# Side-chain swaps in a nanobody against a Paenibacillus barstar-domain protein

The target is a barstar (barnase inhibitor) domain-containing protein from an unclassified Paenibacillus.

Target sequence, possibly a single domain of the protein: MKEVLINDSYYIGFEGEPEIVFMYESLIGRHELRLWNGYFETFLDCLLEQVPVQNVILHEYYIHEGWYDESPWEIQDVEGALQLFKSFAVRELKEDENRASENITAMLPLLSVDIITFLEQANESGSRVFIIYD

Starting nanobody, numbered sequentially rather than by an antibody scheme: QVQLVESGGGLVQAEGSLRLSCLVSGDGFSSNTVGWYRQAPGKQREFVARIFSGGILDYADSVRGRFTISKDNSKKTLYLQMGSLQPEDTAVYYCRLTGRGLYWGQGTQVTVSS

Here is the predicted structure of the unmutated complex.
Amino acid sequence: MKEVLINDSYYIGFEGEPEIVFMYESLIGRHELRLWNGYFETFLDCLLEQVPVQNVILHEYYIHEGWYDESPWEIQDVEGALQLFKSFAVRELKEDENRASENITAMLPLLSVDIITFLEQANESGSRVFIIYD
Amino acid sequence: QVQLVESGGGLVQAEGSLRLSCLVSGDGFSSNTVGWYRQAPGKQREFVARIFSGGILDYADSVRGRFTISKDNSKKTLYLQMGSLQPEDTAVYYCRLTGRGLYWGQGTQVTVSS
Repeated sequence: MKEVLINDSYYIGFEGEPEIVFMYESLIGRHELRLWNGYFETFLDCLLEQVPVQNVILHEYYIHEGWYDESPWEIQDVEGALQLFKSFAVRELKEDENRASENITAMLPLLSVDIITFLEQANESGSRVFIIYD
Repeated sequence: QVQLVESGGGLVQAEGSLRLSCLVSGDGFSSNTVGWYRQAPGKQREFVARIFSGGILDYADSVRGRFTISKDNSKKTLYLQMGSLQPEDTAVYYCRLTGRGLYWGQGTQVTVSS
């Protein structure tokens, strides 16, 4: 019997909208970070303007394959993903005005921290990490 | 591949209205996020409005209540109805599709005179 540990703070209020789920399994159960796909797309758009599109996650988003094409989609290089999300620059977001409505952009720093924390926990458990699009 | 062609720009007096269209050729229009951006001379390109893939609408604060974004999936056309136009809305307006790549149109000029 395995538990399901869910953080859905970024999906509440978006029921029926496309969802992104970061997922890994550990000895105690399945771990999920659930977010509205609109938050994720906005976040990735910001990253595309801050870093080169060479990172696999950015590339798969850019060409709209990866988790859009095959779900669940495994993050093959979790450390590379961590470095990507750690590169998020709140200062650069403010200087690139009107990237999204203020309500959405205000959530991006919080989302960044929670994604990083999730991936660090998966790394510590030695687990494979997946992105699910539904 | 995917092409985006904007139309409907022009010269309009302040407080006037204009409707922009963006015709999208290729696949992915109905299932991807589409939107409008604009760039005034000497300024960075800025977000105007978008329709997320699930249908949720998002507007820049500066245009909320004055502009309305919509789309027609059968015609693969994105629209921007612009009302209460002001000189500050003068810019080249670009259509954007986040599909298989980031696709931009060529832009359409909107000029609002006093």

All structures and binding outcomes here are computed predictions, not measurements.

## Trial 1: Gly54 to Ile, Thr98 to Ser

Between the starting nanobody and this variant, the better predicted binder is the starting one, by far. Originally, Gly54 in CDR2 grazes target Glu17 and Pro18, while Thr98 in CDR3 rests against target Tyr61. The variant has no reliable placement on the target. Isoleucine may crowd the target loop, and serine lacks a methyl group for packing, but either swap could be responsible.

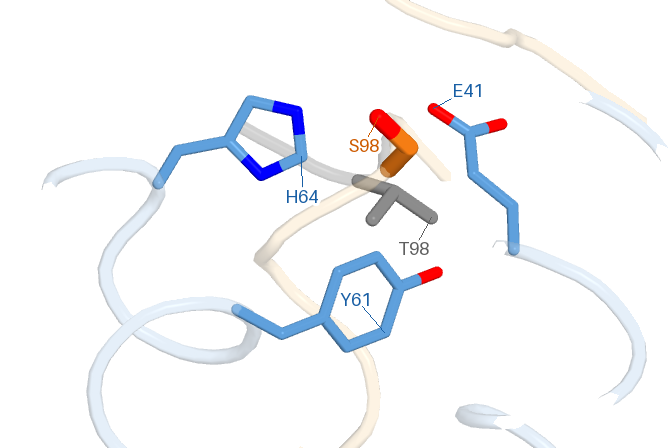
Thr98 to Ser, overlaid on the earlier pose, with the old side chain gray, the new one orange, and target Glu41, Tyr61 and His64 blue. The close-ups each come from a single predicted structure, whose polar contacts are dashed; the text follows the consensus of the predictions, so the two can differ.

## Trial 2: Gly99 to Arg, Leu102 to Ser

With these CDR3 swaps installed, the nanobody is predicted to be an inferior binder. Arg99 lies against target His64, which glycine only brushed, but Ser102 gives up leucine's contact with target Tyr62. Binder Phe47 also loses its backbone hydrogen bond to target Asn98, and binder Thr98 no longer packs against target Tyr61. The arginine contact apparently cannot offset these losses.

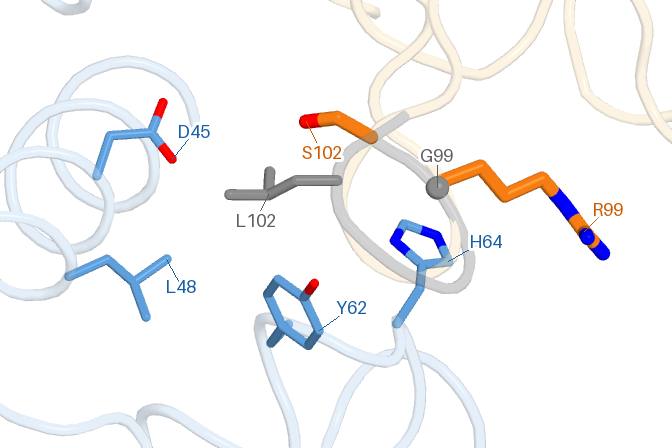
Gly99 to Arg and Leu102 to Ser, with target Asp45, Leu48, Tyr62 and His64.

## Trial 3: Phe52 to Leu, Tyr59 to Leu

Under these CDR2 swaps, predicted affinity drops sharply. Phe52 normally sits against target Trp36, Gly38 and Ile104, whereas Tyr59 only skims target Ser101. No dependable pose emerges for the variant. Leucine is hydrophobic but may be a poor substitute for a flat ring on that patch, although the swap at 59 could also contribute.

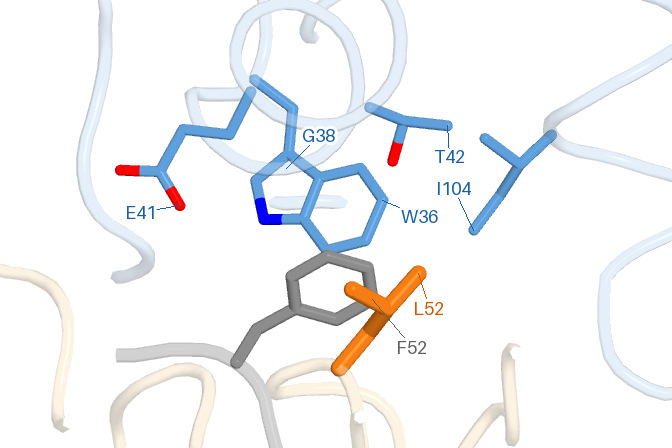
Phe52 to Leu, with target Trp36, Gly38 and Ile104.

## Trial 4: Phe52 to Gly, Ser53 to Pro

Of the best design so far and this variant, neither is the clearly better predicted binder. Gly52 loses the ring's packing and just reaches target Asp45. Pro53 settles against target Gly38 and Glu41, where serine lightly touched target Pro18, Asn37 and Tyr133. The nanobody docks differently, so the tie probably reflects an alternative interface and says little about the ring's value in the original one. Neither swap is kept.

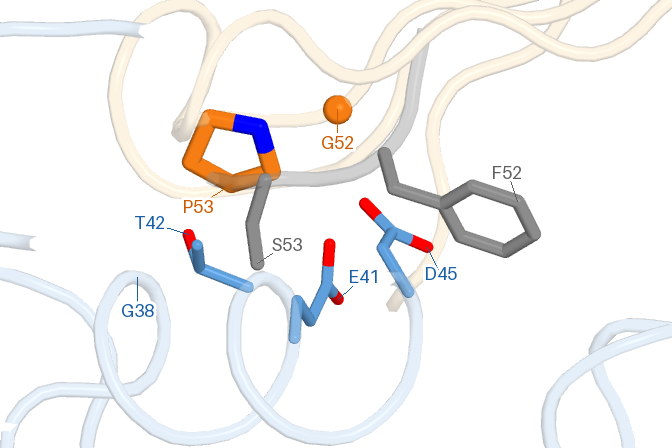
Phe52 to Gly and Ser53 to Pro, with the old binder overlaid on the new pose beside target Gly38, Glu41 and Asp45.

## Trial 5: Phe52 to Thr, Arg100 to Asn

With this pair in place, the nanobody is expected to bind far less well. Threonine is small and partly polar, so it probably cannot cover target Trp36 and Ile104 as phenylalanine does. Arg100 in CDR3 has only glancing contacts with target Tyr62, Ile63 and His64, but replacing it removes a positive charge near an acidic target. The variant's pose is too uncertain to read.

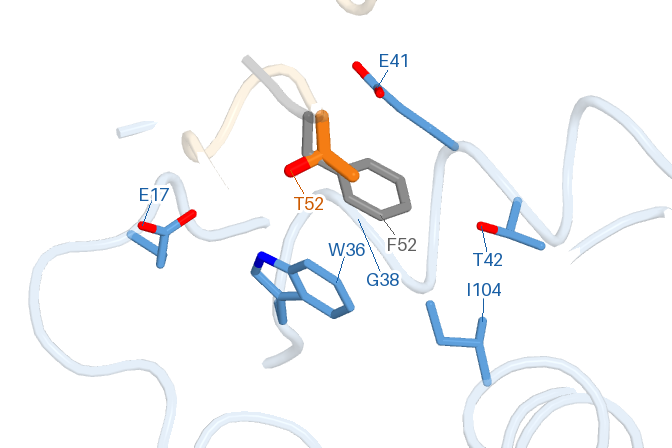
Phe52 to Thr, overlaid on the earlier pose, with target Trp36, Gly38 and Ile104.

## Trial 6: Gly54 to Trp, Leu102 to Asn

Modelled affinity moves steeply downward under these swaps, and no trustworthy pose remains. The largest side chain replaces the smallest beside target Glu17 and Pro18, while a polar amide replaces the leucine lying on target Tyr62. Crowding and lost hydrophobic contact are both plausible causes.

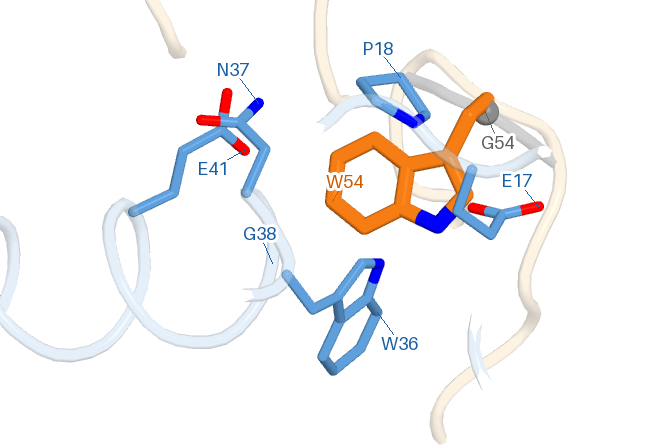
Gly54 to Trp, overlaid on the earlier pose, with target Glu17, Pro18 and Trp36.

## Trial 7: Phe52 to Pro, Gly99 to Leu

Compared with this variant, the best design so far is much the better predicted binder. Proline removes the aromatic contact with target Trp36 and constrains the CDR2 backbone. Leucine adds bulk where Gly99 passes close to target Tyr61, Tyr62 and His64. Either could disturb the fit, and the variant cannot be placed with confidence.

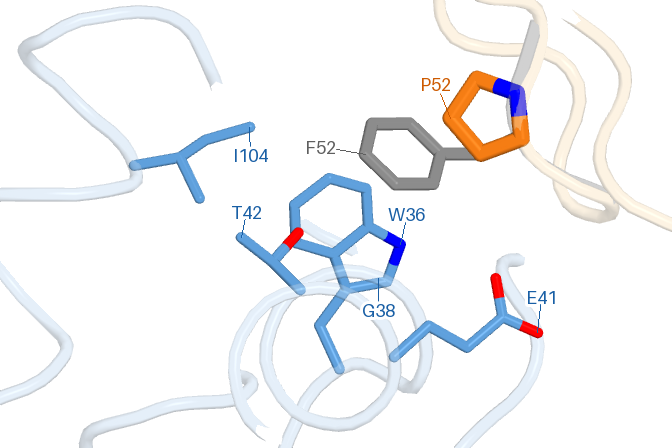
Phe52 to Pro, overlaid on the earlier pose, with target Trp36, Gly38 and Ile104.

## Trial 8: Gly54 to Thr, Thr98 to Val

Carrying these swaps, the nanobody is a far poorer binder in the prediction, with no settled pose. Valine keeps threonine's shape beside target Tyr61 but lacks its hydroxyl. Thr54 introduces a branched side chain near target Glu17 and Pro18. CDR2 may need glycine's small size or backbone freedom, though the lost hydroxyl could matter too.

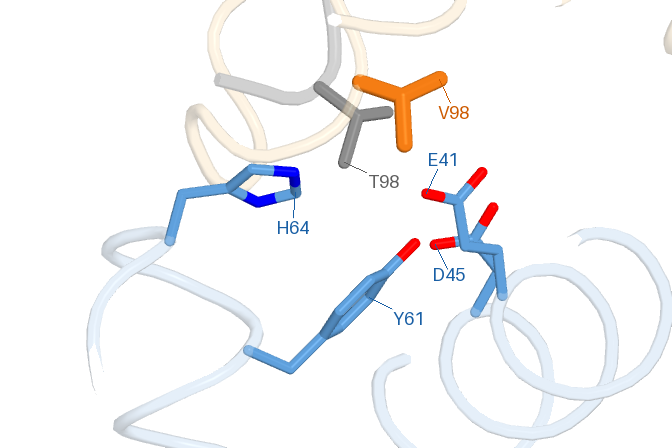
Thr98 to Val, overlaid on the earlier pose, with target Asp45, Tyr61 and His64.

## Trial 9: Phe52 to Val, Gly54 to Phe

Under this pair, computed affinity falls a long way. Valine has less reach toward target Trp36, Gly38 and Ile104 than the ring it replaces. A new ring at 54, near target Glu17 and Pro18, does not rescue the design and may itself be too bulky. No reliable new contacts can be assigned.

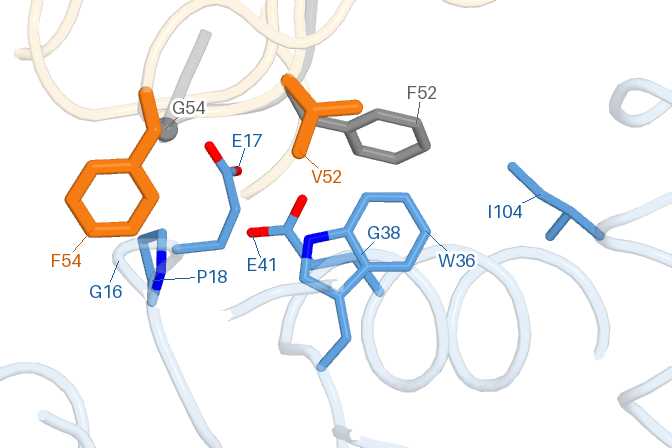
Phe52 to Val and Gly54 to Phe, overlaid on the earlier pose, with target Glu17, Pro18, Trp36 and Ile104.

## Trial 10: Gly54 to Leu, Leu102 to Ile

Of this variant and the best design so far, the latter is predicted to bind much better. The variant finds no convincing pose. Isoleucine preserves the hydrophobic character that faced target Tyr62, so suspicion falls on the added bulk near target Glu17 and Pro18. Still, isoleucine branches closer to the backbone than leucine and may not be harmless.

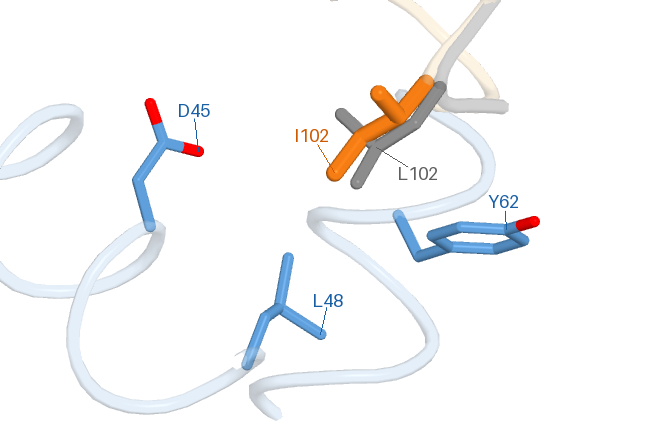
Leu102 to Ile, overlaid on the earlier pose, with target Asp45, Leu48 and Tyr62.

## Trial 11: Ile56 to Glu, Gly101 to Ala

With these swaps installed, the nanobody is modelled as a greatly inferior binder of uncertain pose. Ile56 in CDR2 nestles against target Phe14, Glu17 and Trp36, so glutamate would bring a charge beside two aromatic rings and another acid. Gly101 in CDR3 forms a backbone-to-backbone hydrogen bond with target Tyr62, whose geometry even a methyl group might strain.

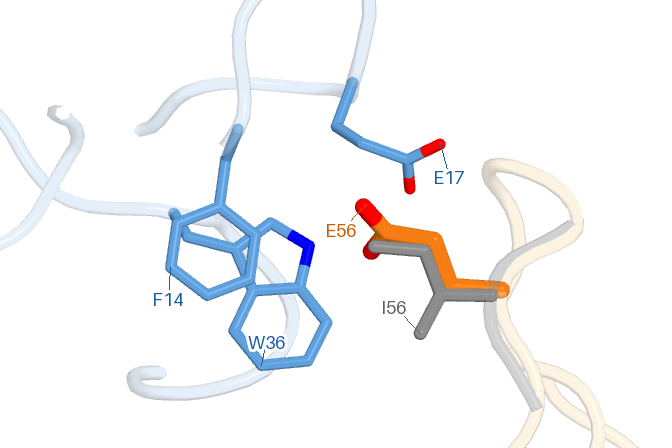
Ile56 to Glu, overlaid on the earlier pose, with target Phe14, Glu17 and Trp36.

## Trial 12: Ser53 to Gly, Leu102 to Met

Under these swaps, predicted affinity moves upward. Met102 packs against target Tyr62 as leucine did, while Gly53 drops serine's faint contacts with target Pro18, Asn37 and Tyr133. Target His64 now hydrogen-bonds to binder Thr98 instead of binder Asn32, and Thr98 stops packing against target Tyr61.

Flexible methionine may fit the tyrosine better, or glycine may relax CDR2, but neither can be credited alone. Both carry forward into the new best design so far.

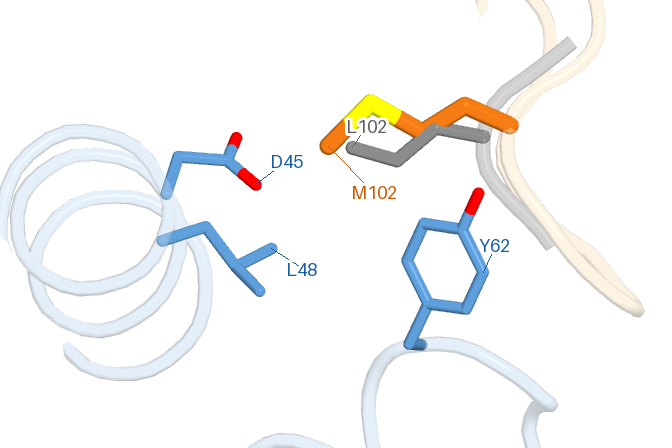
Leu102 to Met, with target Asp45, Leu48 and Tyr62.

## Trial 13: Asp58 to Ile, Arg100 to Val

Against this variant, the best design so far is the better predicted binder by a wide margin. In that design, Asp58 in CDR2 hydrogen-bonds to target Ser101 and leans on target Ile104, and Arg100 now forms a salt bridge with target Glu65. The hydrophobic replacements can make neither polar interaction, which may explain why the variant has no well-defined pose.

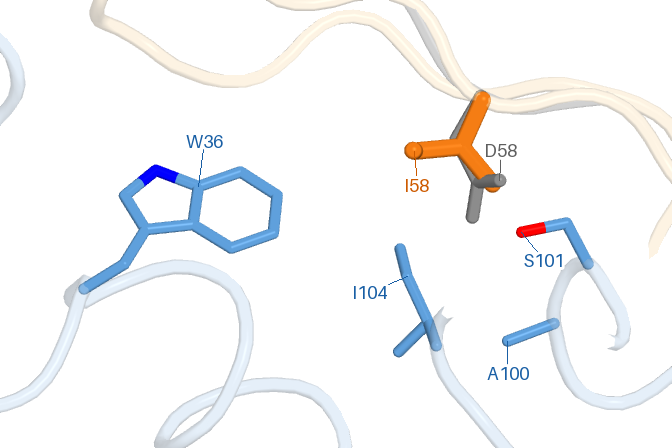
Asp58 to Ile, overlaid on the earlier pose, with target Ala100, Ser101 and Ile104.

## Trial 14: Thr33 to Ser, Leu57 to Ile

With this pair in place, the nanobody is predicted to be a superior binder. The local contacts do not explain why. Ser33 in CDR1 only grazes target Glu41, to which threonine hydrogen-bonded, and position 57 has no consistent target contact before or after.

Elsewhere, binder Arg50 gains a hydrogen bond to the backbone of target Arg99 and binder Asp58 packs against target Ser101, while binder Thr98 loses its bond to target His64. A subtle resettling of CDR2 is one possible reading. Both swaps are kept.

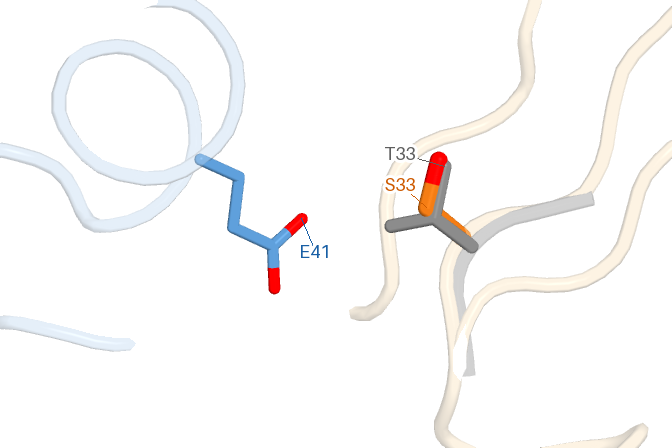
Thr33 to Ser, with target Glu41.

## Trial 15: Tyr59 to Phe, Thr98 to Ser

Expected affinity moves downward under these swaps. Phe59 skims target Ser101 just as tyrosine did. Ser98 trades light contacts with target Tyr61 and His64 for a hydrogen bond to target Asp45, and binder Ser33 gains one to target Glu41. However, binder Gly101 loses its backbone bond to target Tyr62, which may be worth more than the new side-chain bonds. Neither swap is kept.

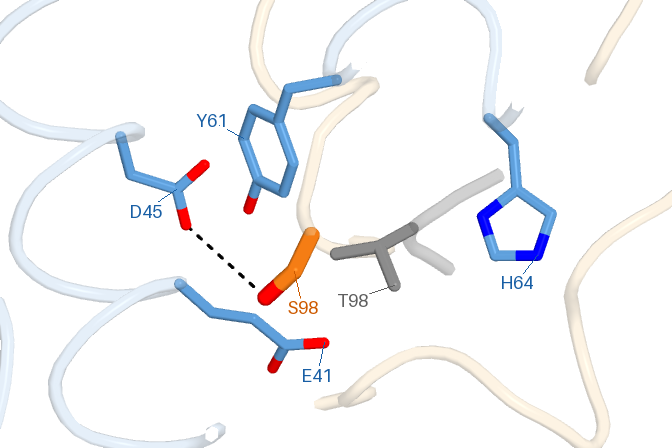
Thr98 to Ser, with target Glu41, Asp45, Tyr61 and His64.

## The resulting design and what this target wants

The best design overall comes from trial 14 and carries Thr33 to Ser, Ser53 to Gly, Leu57 to Ile and Leu102 to Met. It is predicted to bind far better than the start, with moderate confidence in its modelled interface.

Final sequence: QVQLVESGGGLVQAEGSLRLSCLVSGDGFSSNSVGWYRQAPGKQREFVARIFGGGIIDYADSVRGRFTISKDNSKKTLYLQMGSLQPEDTAVYYCRLTGRGMYWGQGTQVTVSS

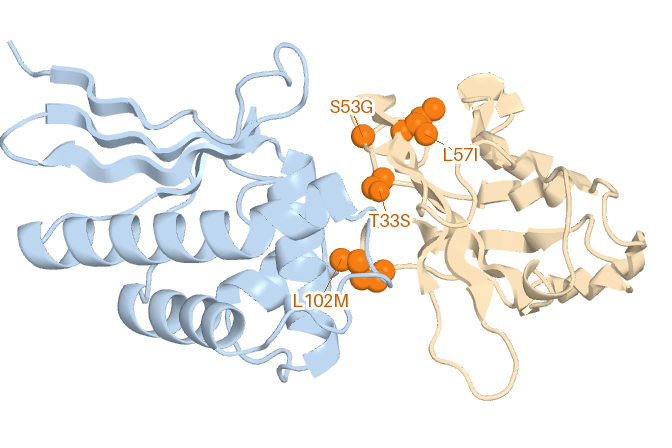
The whole final complex, with the target pale blue, the binder pale orange, and side chains that differ from the start as orange spheres.

In CDR2, the predictions favor an aromatic Phe52 and a hydrophobic Ile56 around target Trp36, with Asp58 hydrogen-bonding to target Ser101. In CDR3, they favor Gly101 bonded to the backbone of target Tyr62, and a flexible hydrophobic residue such as Met102 against target Tyr61 and Tyr62.

Arginines suit the target's acids: binder Arg50 and Arg96 pair with target Asp45, and binder Arg100 with target Glu65. Framework Glu46 and Phe47 hold the target loop around Asn98, partly through a backbone hydrogen bond. Of these positions, only 100 is ever varied.

Because every swap comes paired, the cautions are inferences. The predictions disfavor larger residues at binder positions 54 and 99, smaller ones at 52 in this pose, an acid at 56, polar ones at 102, and hydrophobic replacements for the charges at 58 and 100. They favor modest changes that leave the hydrophobic contacts and backbone hydrogen bonds intact.